Designing a minibinder for a Micrococcaceae restriction endonuclease

The target, a restriction endonuclease or possibly one domain of it: MRSCTHREAEYVAAQWMRYLGATSCRVTQASRDGGMDIVSDTHVAEVKHHQSPVGVSFVRQIYGTATSTSKMAVFFSLSEYTKEAKEFANANNIALFRYDPLKATLAPKSQSALEASQHGLNGGTKFNGANT

The starting binder, 94 residues long: MLSDEEVRELYDEIKRETGVDISFDAFRRLAREQFERMRARRAAGGANFRPPSFSEVFRAVRRAFRRSGIELSELSIQIFAFGLAMLFRRALQQ

Predicted starting complex, target first:
């Protein structure tokens, strides 16, 4: 059984973002450049391909990056999110997802992620999931 | 329904991203087979039709390549499945 590398996880997450309606998604060459792995027209995302649960500090980091670039934040994780991470994400409209690279599934872990799964990442704009 | 242009674009993406060694003709045949299987399920399901989840598309694609003796990376299979799923979603809106 083949596992995926961190870089492959970033590419797959970008495909999920495109599938959910984000436009002009690209994986950055510089994941070391500011804590964002994926950039699109409206959203930025981080990918954590680790077994350790994602704590609130990681979610705050991508939120800061998203805010400073006038974009919305998305997070993709191999593992679960802490309660505090989910609470922060729900308070700030951050989409948290958990992926399974073996099953090729994506599970929403915050309210914004649930909404994105139903209506796309740009729900409530002209890029509404009901039209896709 | 898959046009040669749509198939070529997906093929080029997979070759570019993974460097996989598969002929375009073999790739095209499998892509069209999987797309037509999804269309056939839509036709058979009528009002009860539920589009397949991405995970279902991924597993069907992986199975098709394995039965054909074509060894592809997980990344290649996922790119293929995303492309097919998105093309099929677009076709459902016809």
């Amino acid at each position: 059984m083949r596992s995926c590398t961190h870089r492959e996880a970033e590419y797959v997450a970008a495909q999920w973002m495109r599938y959910l309606g984000a436009t002009s998604c690209r994986v950055t060459q510089a994941s070391r450049d500011g804590g964002m792995d994926i950039v699109s027209d409206t959203h930025v995302a981080e990918v954590k391909h680790h077994q350790s649960p994602v704590g609130v500090s990681f979610v705050r980091q991508i939120y800061g990056t998203a805010t400073s670039t006038s974009k919305m934040a998305v997070f993709f994780s191999l593992s679960e999110y802490t309660k505090e991470a989910k609470e922060f994400a729900n308070a700030n409209n951050i989409a948290l997802f958990r992926y399974d690279p073996l099953k090729a599934t994506l599970a929403p872990k915050s309210q914004s992620a649930l909404e994105a799964s139903q209506h796309g990442l740009n729900g409530g704009t002209k890029f509404n999931g009901a039209n896709t | 329904m898959l046009s040669d242009e749509e198939v070529r674009e997906l093929y080029d993406e997979i070759k570019r991203e993974t460097g996989v060694d598969i002929s375009f003709d073999a790739f095209r045949r499998l892509a069209r087979e999987q797309f037509e299987r999804m269309r056939a399920r839509r036709a058979a399901g009528g009002a009860n039709f539920r589009p397949p989840s991405f995970s279902e598309v991924f597993r069907a694609v992986r199975r098709a390549f394995r039965r054909s003796g074509i060894e592809l990376s997980e990344l290649s299979i996922q790119i293929f499945a995303f492309g097919l799923a998105m093309l099929f979603r677009r076709a459902l809106q016809q």

The target site combines helical residues E8, Y11, V12, Q15, W16, R18 and Y19 with nearby strand and loop residues, including P101, K103, A104 and F127. The starting binder meets it with helix 1 (E13, E17), helix 3 (F54, F58) and helix 4 (L75, Q78, I79, F82, M86, R89).

All structures and binding effects here are computed predictions, not laboratory findings. Every mutation is in the binder, and each mutant is built on and compared with the reference, the best design so far.

Is the F58→Y + E74→L + Q93→Y mutant predicted to bind more strongly than the reference, or more weakly? Neither; it binds about equally. Y58 rests on target A104 as F58 did, L74 gives up a faint touch on target P101, and Y93 finds target F127. Binder E13 and I79 both lose contact with target Y11, so gains and losses may cancel. The reference stays.

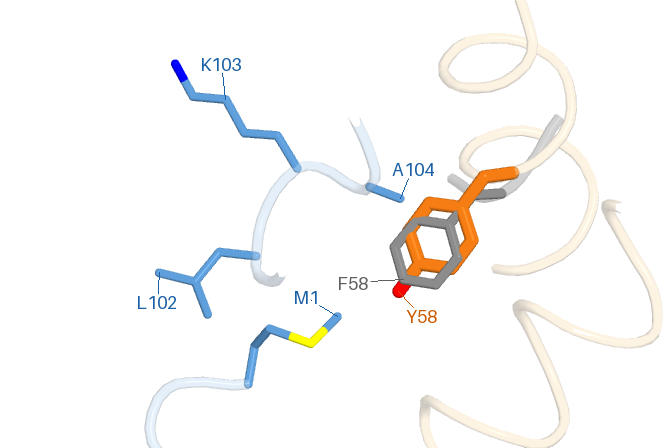
F58→Y beside target M1, L102, K103 and A104, with the old side chain gray, the new one orange and target residues blue. Throughout, dashed lines are the polar contacts of just the one model drawn; the description keeps to bonds found in a majority of the models.

If the reference acquires L72→M, which way does predicted binding move? Upward. Neither leucine nor methionine at this loop position keeps steady contact with the target, so the contacts do not explain the gain. The mutant becomes the reference.

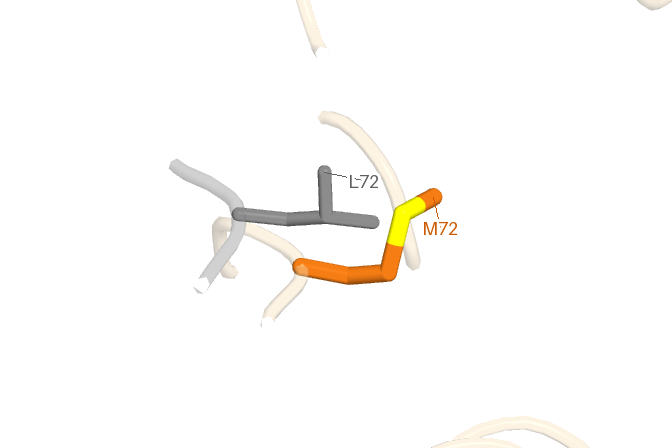
L72→M, with no target residue near enough to draw.

Any predicted binding penalty from S55→H? Yes, a penalty. The serine in helix 3 hydrogen-bonds to the backbone of target T132, whereas histidine only grazes target K103. Binder R89 also leaves target F127. A small hydroxyl probably reaches the target backbone more easily than a bulky ring does. S55 is kept.

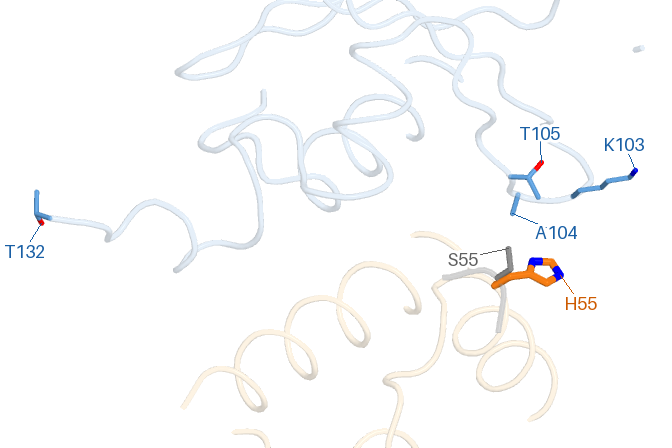
S55→H with target K103, A104, T105 and T132.

Does A85→V impair modelled binding? Yes, binding is impaired. Both side chains sit against target Y19, and the backbone of binder F54 even gains a hydrogen bond to that tyrosine. The contacts leave the decline unexplained, though branched valine suits a helix less well than alanine and may crowd the ring. A85 stays.

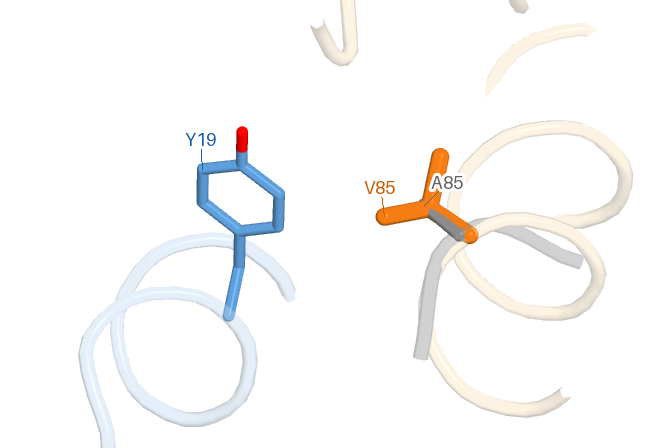
A85→V next to target Y19.

Claim: the E13→D + F58→M + Q78→M mutant and the reference bind about equally. True or false? False; the mutant is predicted to bind far worse, and has no reliable docked arrangement. In the reference, E13 hydrogen-bonds to target Y11, while F58 and Q78 both lean on target A104. Shortening the acid and changing both neighbors of A104 may disturb the two patches at once, but no single mutation can be blamed. None is kept.

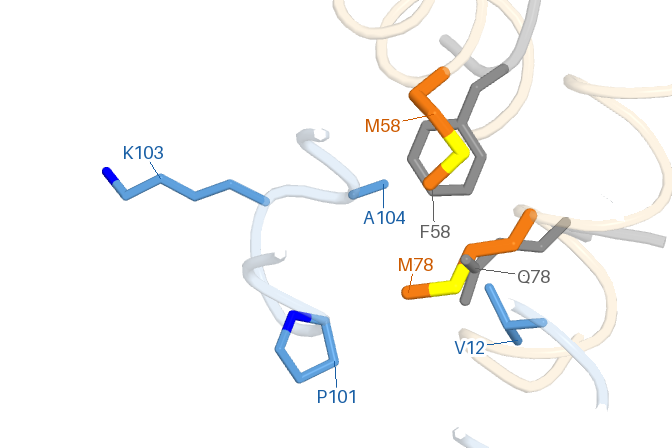
Q78→M and F58→M with target V12, P101, K103 and A104.

Could E13→Q + E17→S + F54→V cost the binder some of its grip? Yes, the predicted grip loosens greatly. Q13 hydrogen-bonds to target Q15 instead of Y11, while S17 still touches Y11. F54 lies against target W16, Y19 and A104 and makes a backbone hydrogen bond with target N131; V54 keeps only Y19. The binder shifts, bringing its S55 and F58 to target K103. Valine may be too short to reach W16, although the other mutations could contribute. The reference stands.

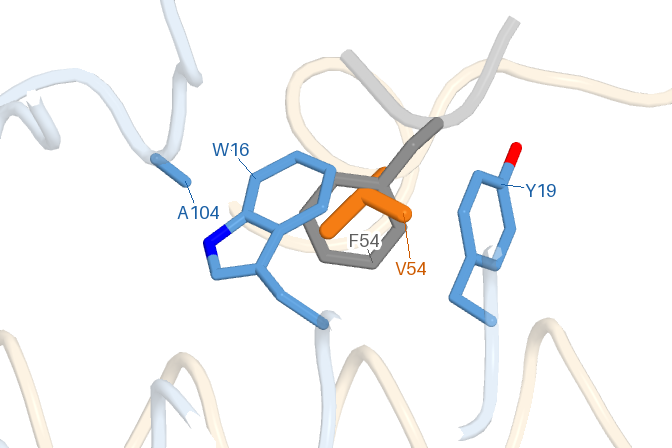
F54→V with target W16, Y19 and A104.

Which better describes the P51→H + F54→M + L75→H mutant, a stronger binder or a weaker one? Neither; its predicted binding is equivalent. H51 loses proline's slight contact with target N128, and H75 touches target Y11 as well as E8. M54 gives up target A104 and N131 but holds both W16 and Y19, suggesting that position 54 needs no ring. Binder S55 gains a hydrogen bond to the target K103 backbone, while binder Q78 and R89 part from target A104 and F127, respectively. The reference is unchanged.

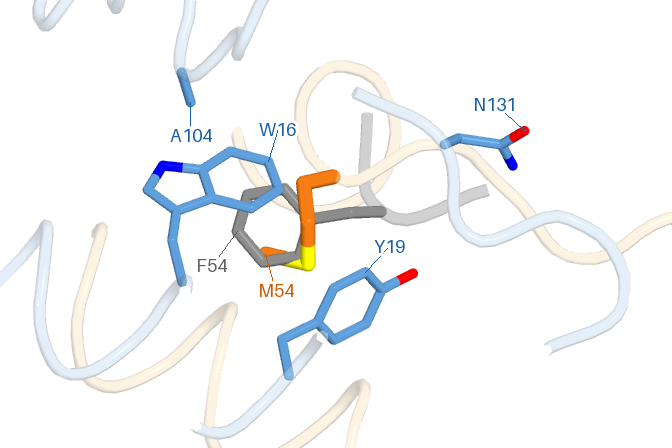
F54→M with target W16, Y19, A104 and N131.

Suppose the reference takes on F82→V: where does modelled binding go? Sharply downward. From helix 4, F82 spans target Q15, W16 and Y19, but valine misses Y19. The binder shifts, making new contacts with target V12 and P101 while losing the E13 hydrogen bond to target Y11 and the R89 contact with target F127. Valine seems too small to fill this central spot, and is dropped.

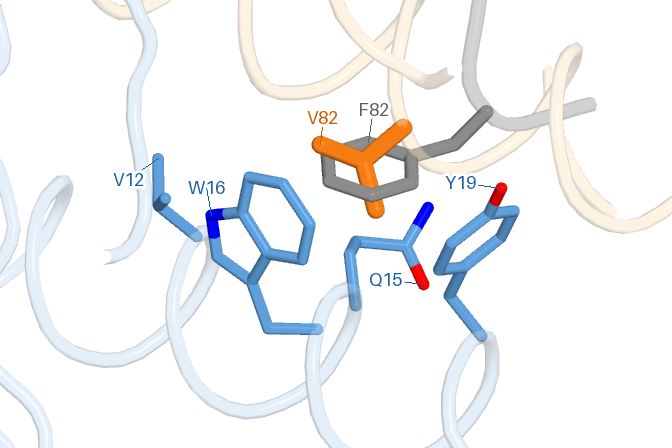
F82→V with target V12, Q15, W16 and Y19.

Is a binding penalty expected from E13→R + Q78→I + R89→N? Yes, a heavy one, and the model cannot place the binder with confidence. The reference uses E13 at target Y11, Q78 at target A104, and R89 to lie along target Y19 and F127 while hydrogen-bonding to the Y19 backbone. Asparagine probably lacks that reach, and R13 could repel target R18, but the effects cannot be separated. All are discarded.

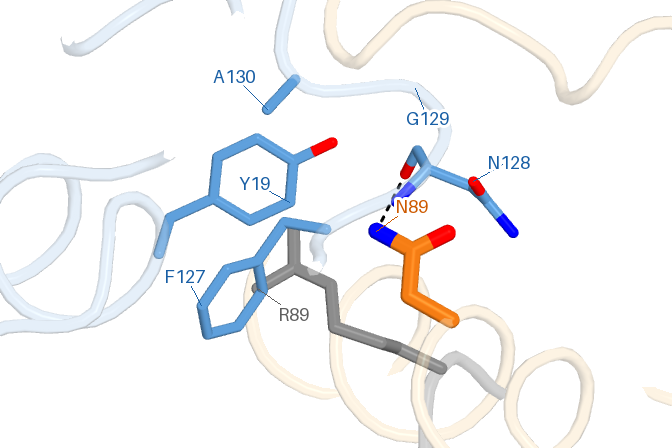
R89→N with target Y19, F127, N128, G129 and A130.

Does Q78→F harm predicted binding? Yes, severely. Glutamine touches target A104, and phenylalanine touches both A104 and V12, so lost contact is not the explanation. The rigid ring may fit poorly where a slimmer, polar side chain sits comfortably. Touching more of the target need not mean fitting it better. Q78 remains.

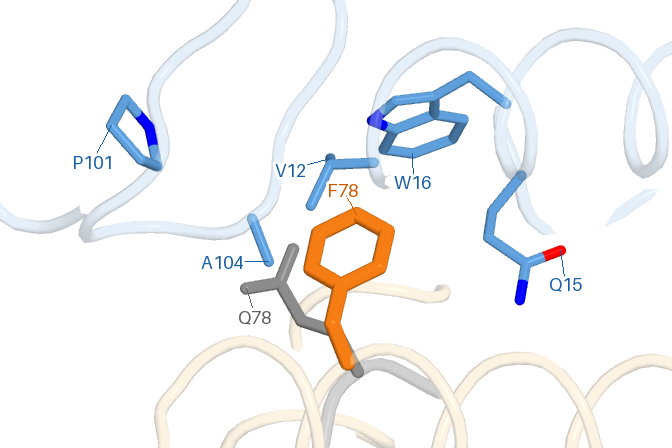
Q78→F with target V12, Q15, W16, P101 and A104.

True or false: the L75→A mutant binds about as well as the reference? False; it is predicted to bind worse. Alanine still meets target E8. Binder E13 trades its hydrogen bond to target Y11 for a salt bridge with target R18, binder E17 pairs with R18 too, and binder Q78 bonds to the target P101 backbone. In this setting, the new polar contacts apparently do not repay the lost bond and leucine's lost bulk. The reference keeps L75.

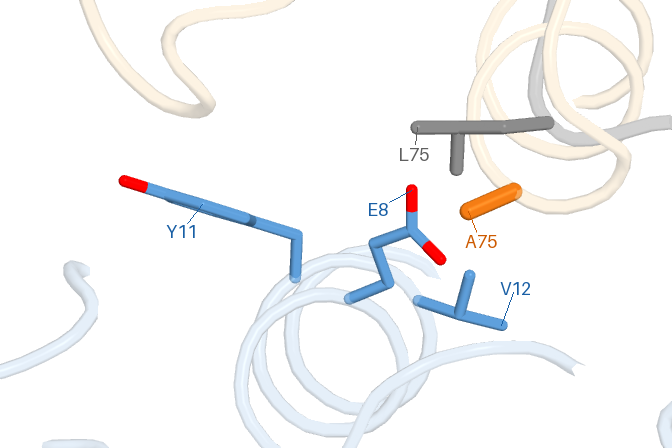
L75→A with target E8, Y11 and V12.

Might F54→Y + S73→D + R89→W weaken the binder's hold? Yes, the computed hold is far weaker, with no dependable binding position. Loop residue S73 only brushes target R2 in the reference, whereas F54 and R89 both engage target Y19. Adding a hydroxyl at one and replacing flexible arginine with a broad ring at the other could crowd that tyrosine, though neither is tested alone. The mutant is set aside.

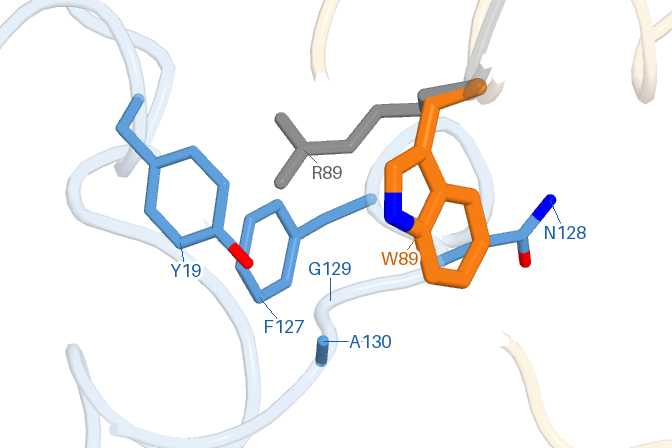
R89→W, laid onto the reference's pose, with target Y19, F127, N128, G129 and A130.

Is the I79→G mutant a stronger binder than the reference, or a weaker one? A much weaker one by prediction, without a trustworthy pose. I79 presses against target Y11. Glycine removes that hydrophobic side chain and also tends to destabilize helices, so both the contact and helix 4 may suffer. I79 is retained.

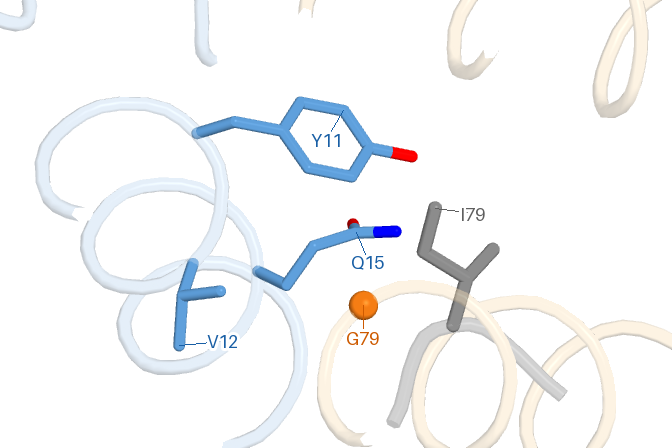
I79→G with target Y11, V12 and Q15.

With F54→I added to the reference, which direction is binding expected to move? Upward. Isoleucine keeps target W16 and Y19, although the contact with A104 and the backbone bond to N131 go. Binder S55 gains a hydrogen bond to the target K103 backbone, and binder Q78 leaves target A104. Methionine gives similar contacts without a gain, though alongside other mutations, so isoleucine's compact shape may be what suits this aromatic pair. This mutant is the new reference.

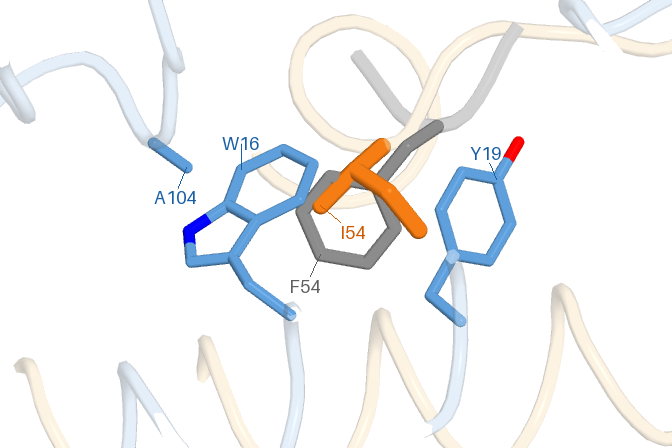
F54→I with target W16, Y19 and A104.

Any modelled penalty from E17→A + L75→A + F82→L? None; it is a bonus. A17 still touches target Y11, A75 still touches target E8, and L82 covers target Q15, W16 and Y19, including the tyrosine that valine misses. In helix 1, binder R16 now reaches target Y11, binder T18 reaches target E8, and binder E13 swaps its bond to Y11 for a salt bridge with target R18.

Smaller side chains may let the helices settle closer to the target. No one mutation earns the credit, and L75→A alone is unfavorable in the earlier reference, so context appears to matter. All three are carried forward.

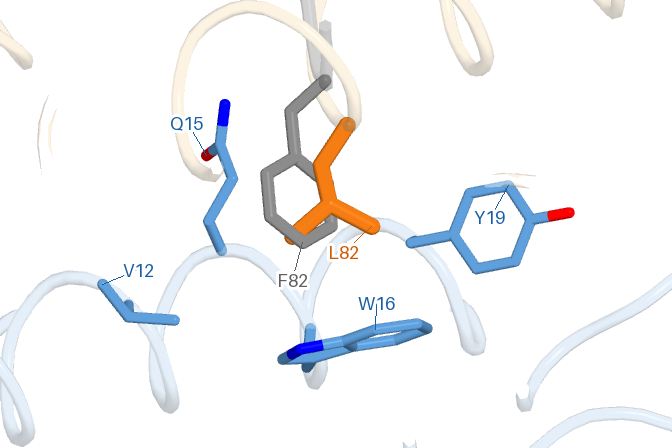
F82→L with target V12, Q15, W16 and Y19.

Does L10→N + A17→R + I77→V impair binding in the model? Yes, it does. N10 loses leucine's marginal contact with target Q15, and position 77 has no lasting target contact either way. Where A17 touches target Y11, R17 lies against target R18, putting two positive charges together. Binder R16 and T18 also lose target Y11 and E8. Repulsion is a plausible cause, though the other mutations may affect the binder's own packing. The reference holds.

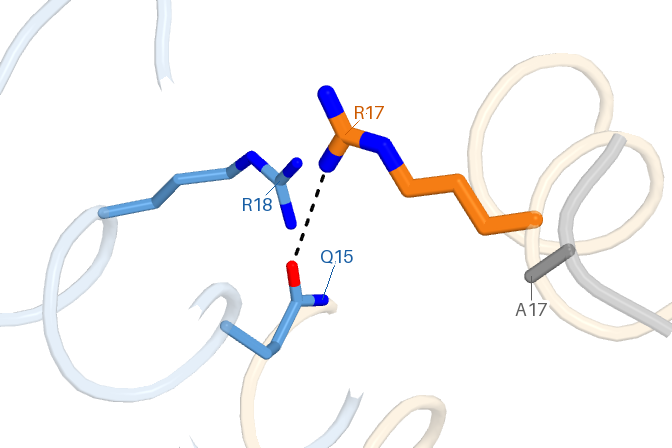
A17→R with target Q15 and R18, the old binder laid onto the new pose.

Claim: I54→F + I79→L + L82→D leaves binding about the same. True or false? False; predicted binding is far worse, and no convincing complex emerges. In the reference, I54 and L82 share target W16 and Y19, while I79 contacts target Y11, V12 and Q15. Burying aspartate's charge against aromatic rings is the likeliest problem, but the mutant also undoes a favorable mutation at 54 and reshapes 79. It is not adopted.

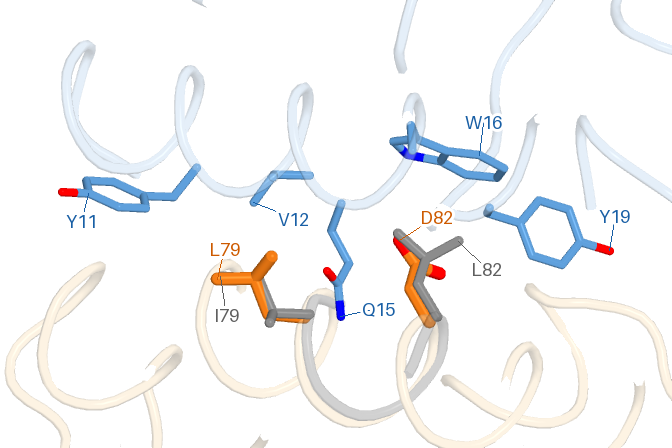
I79→L and L82→D, laid onto the reference's pose, with target Y11, V12, Q15, W16 and Y19.

The best design overall carries E17→A + F54→I + L72→M + L75→A + F82→L. It is predicted to bind far better than the starting binder, with a confidently modelled interface.

Its sequence: MLSDEEVRELYDEIKRATGVDISFDAFRRLAREQFERMRARRAAGGANFRPPSISEVFRAVRRAFRRSGIEMSEASIQIFALGLAMLFRRALQQ

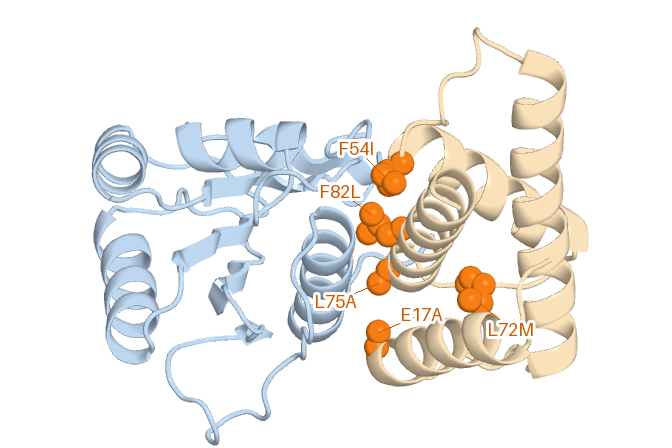
The final complex, with the target pale blue, the binder pale orange and side chains that differ from the start as orange spheres.

The predictions favor a hydrophobic center of medium-sized binder side chains: I54 and L82 against target W16 and Y19, and I79 against target Y11, V12 and Q15. Around target Y19, they favor a small A85 and the long side chains of M86 and R89, the arginine bonding to the backbone. Toward target K103 and A104, they retain a small hydrogen-bonding S55, an aromatic F58 and a slim, polar Q78. Near target E8 and Y11, alanines at 17 and 75 do well together with L82, while acidic E13 pairs with target R18. M72 is favored for reasons the contacts do not reveal.

The predictions argue against histidine at 55, phenylalanine at 78, glycine at 79, and valine at 82 or 85. On the less certain evidence of combined mutations, they also discourage valine at 54, a charge at 82, replacing R89, and placing a positive side chain beside target R18.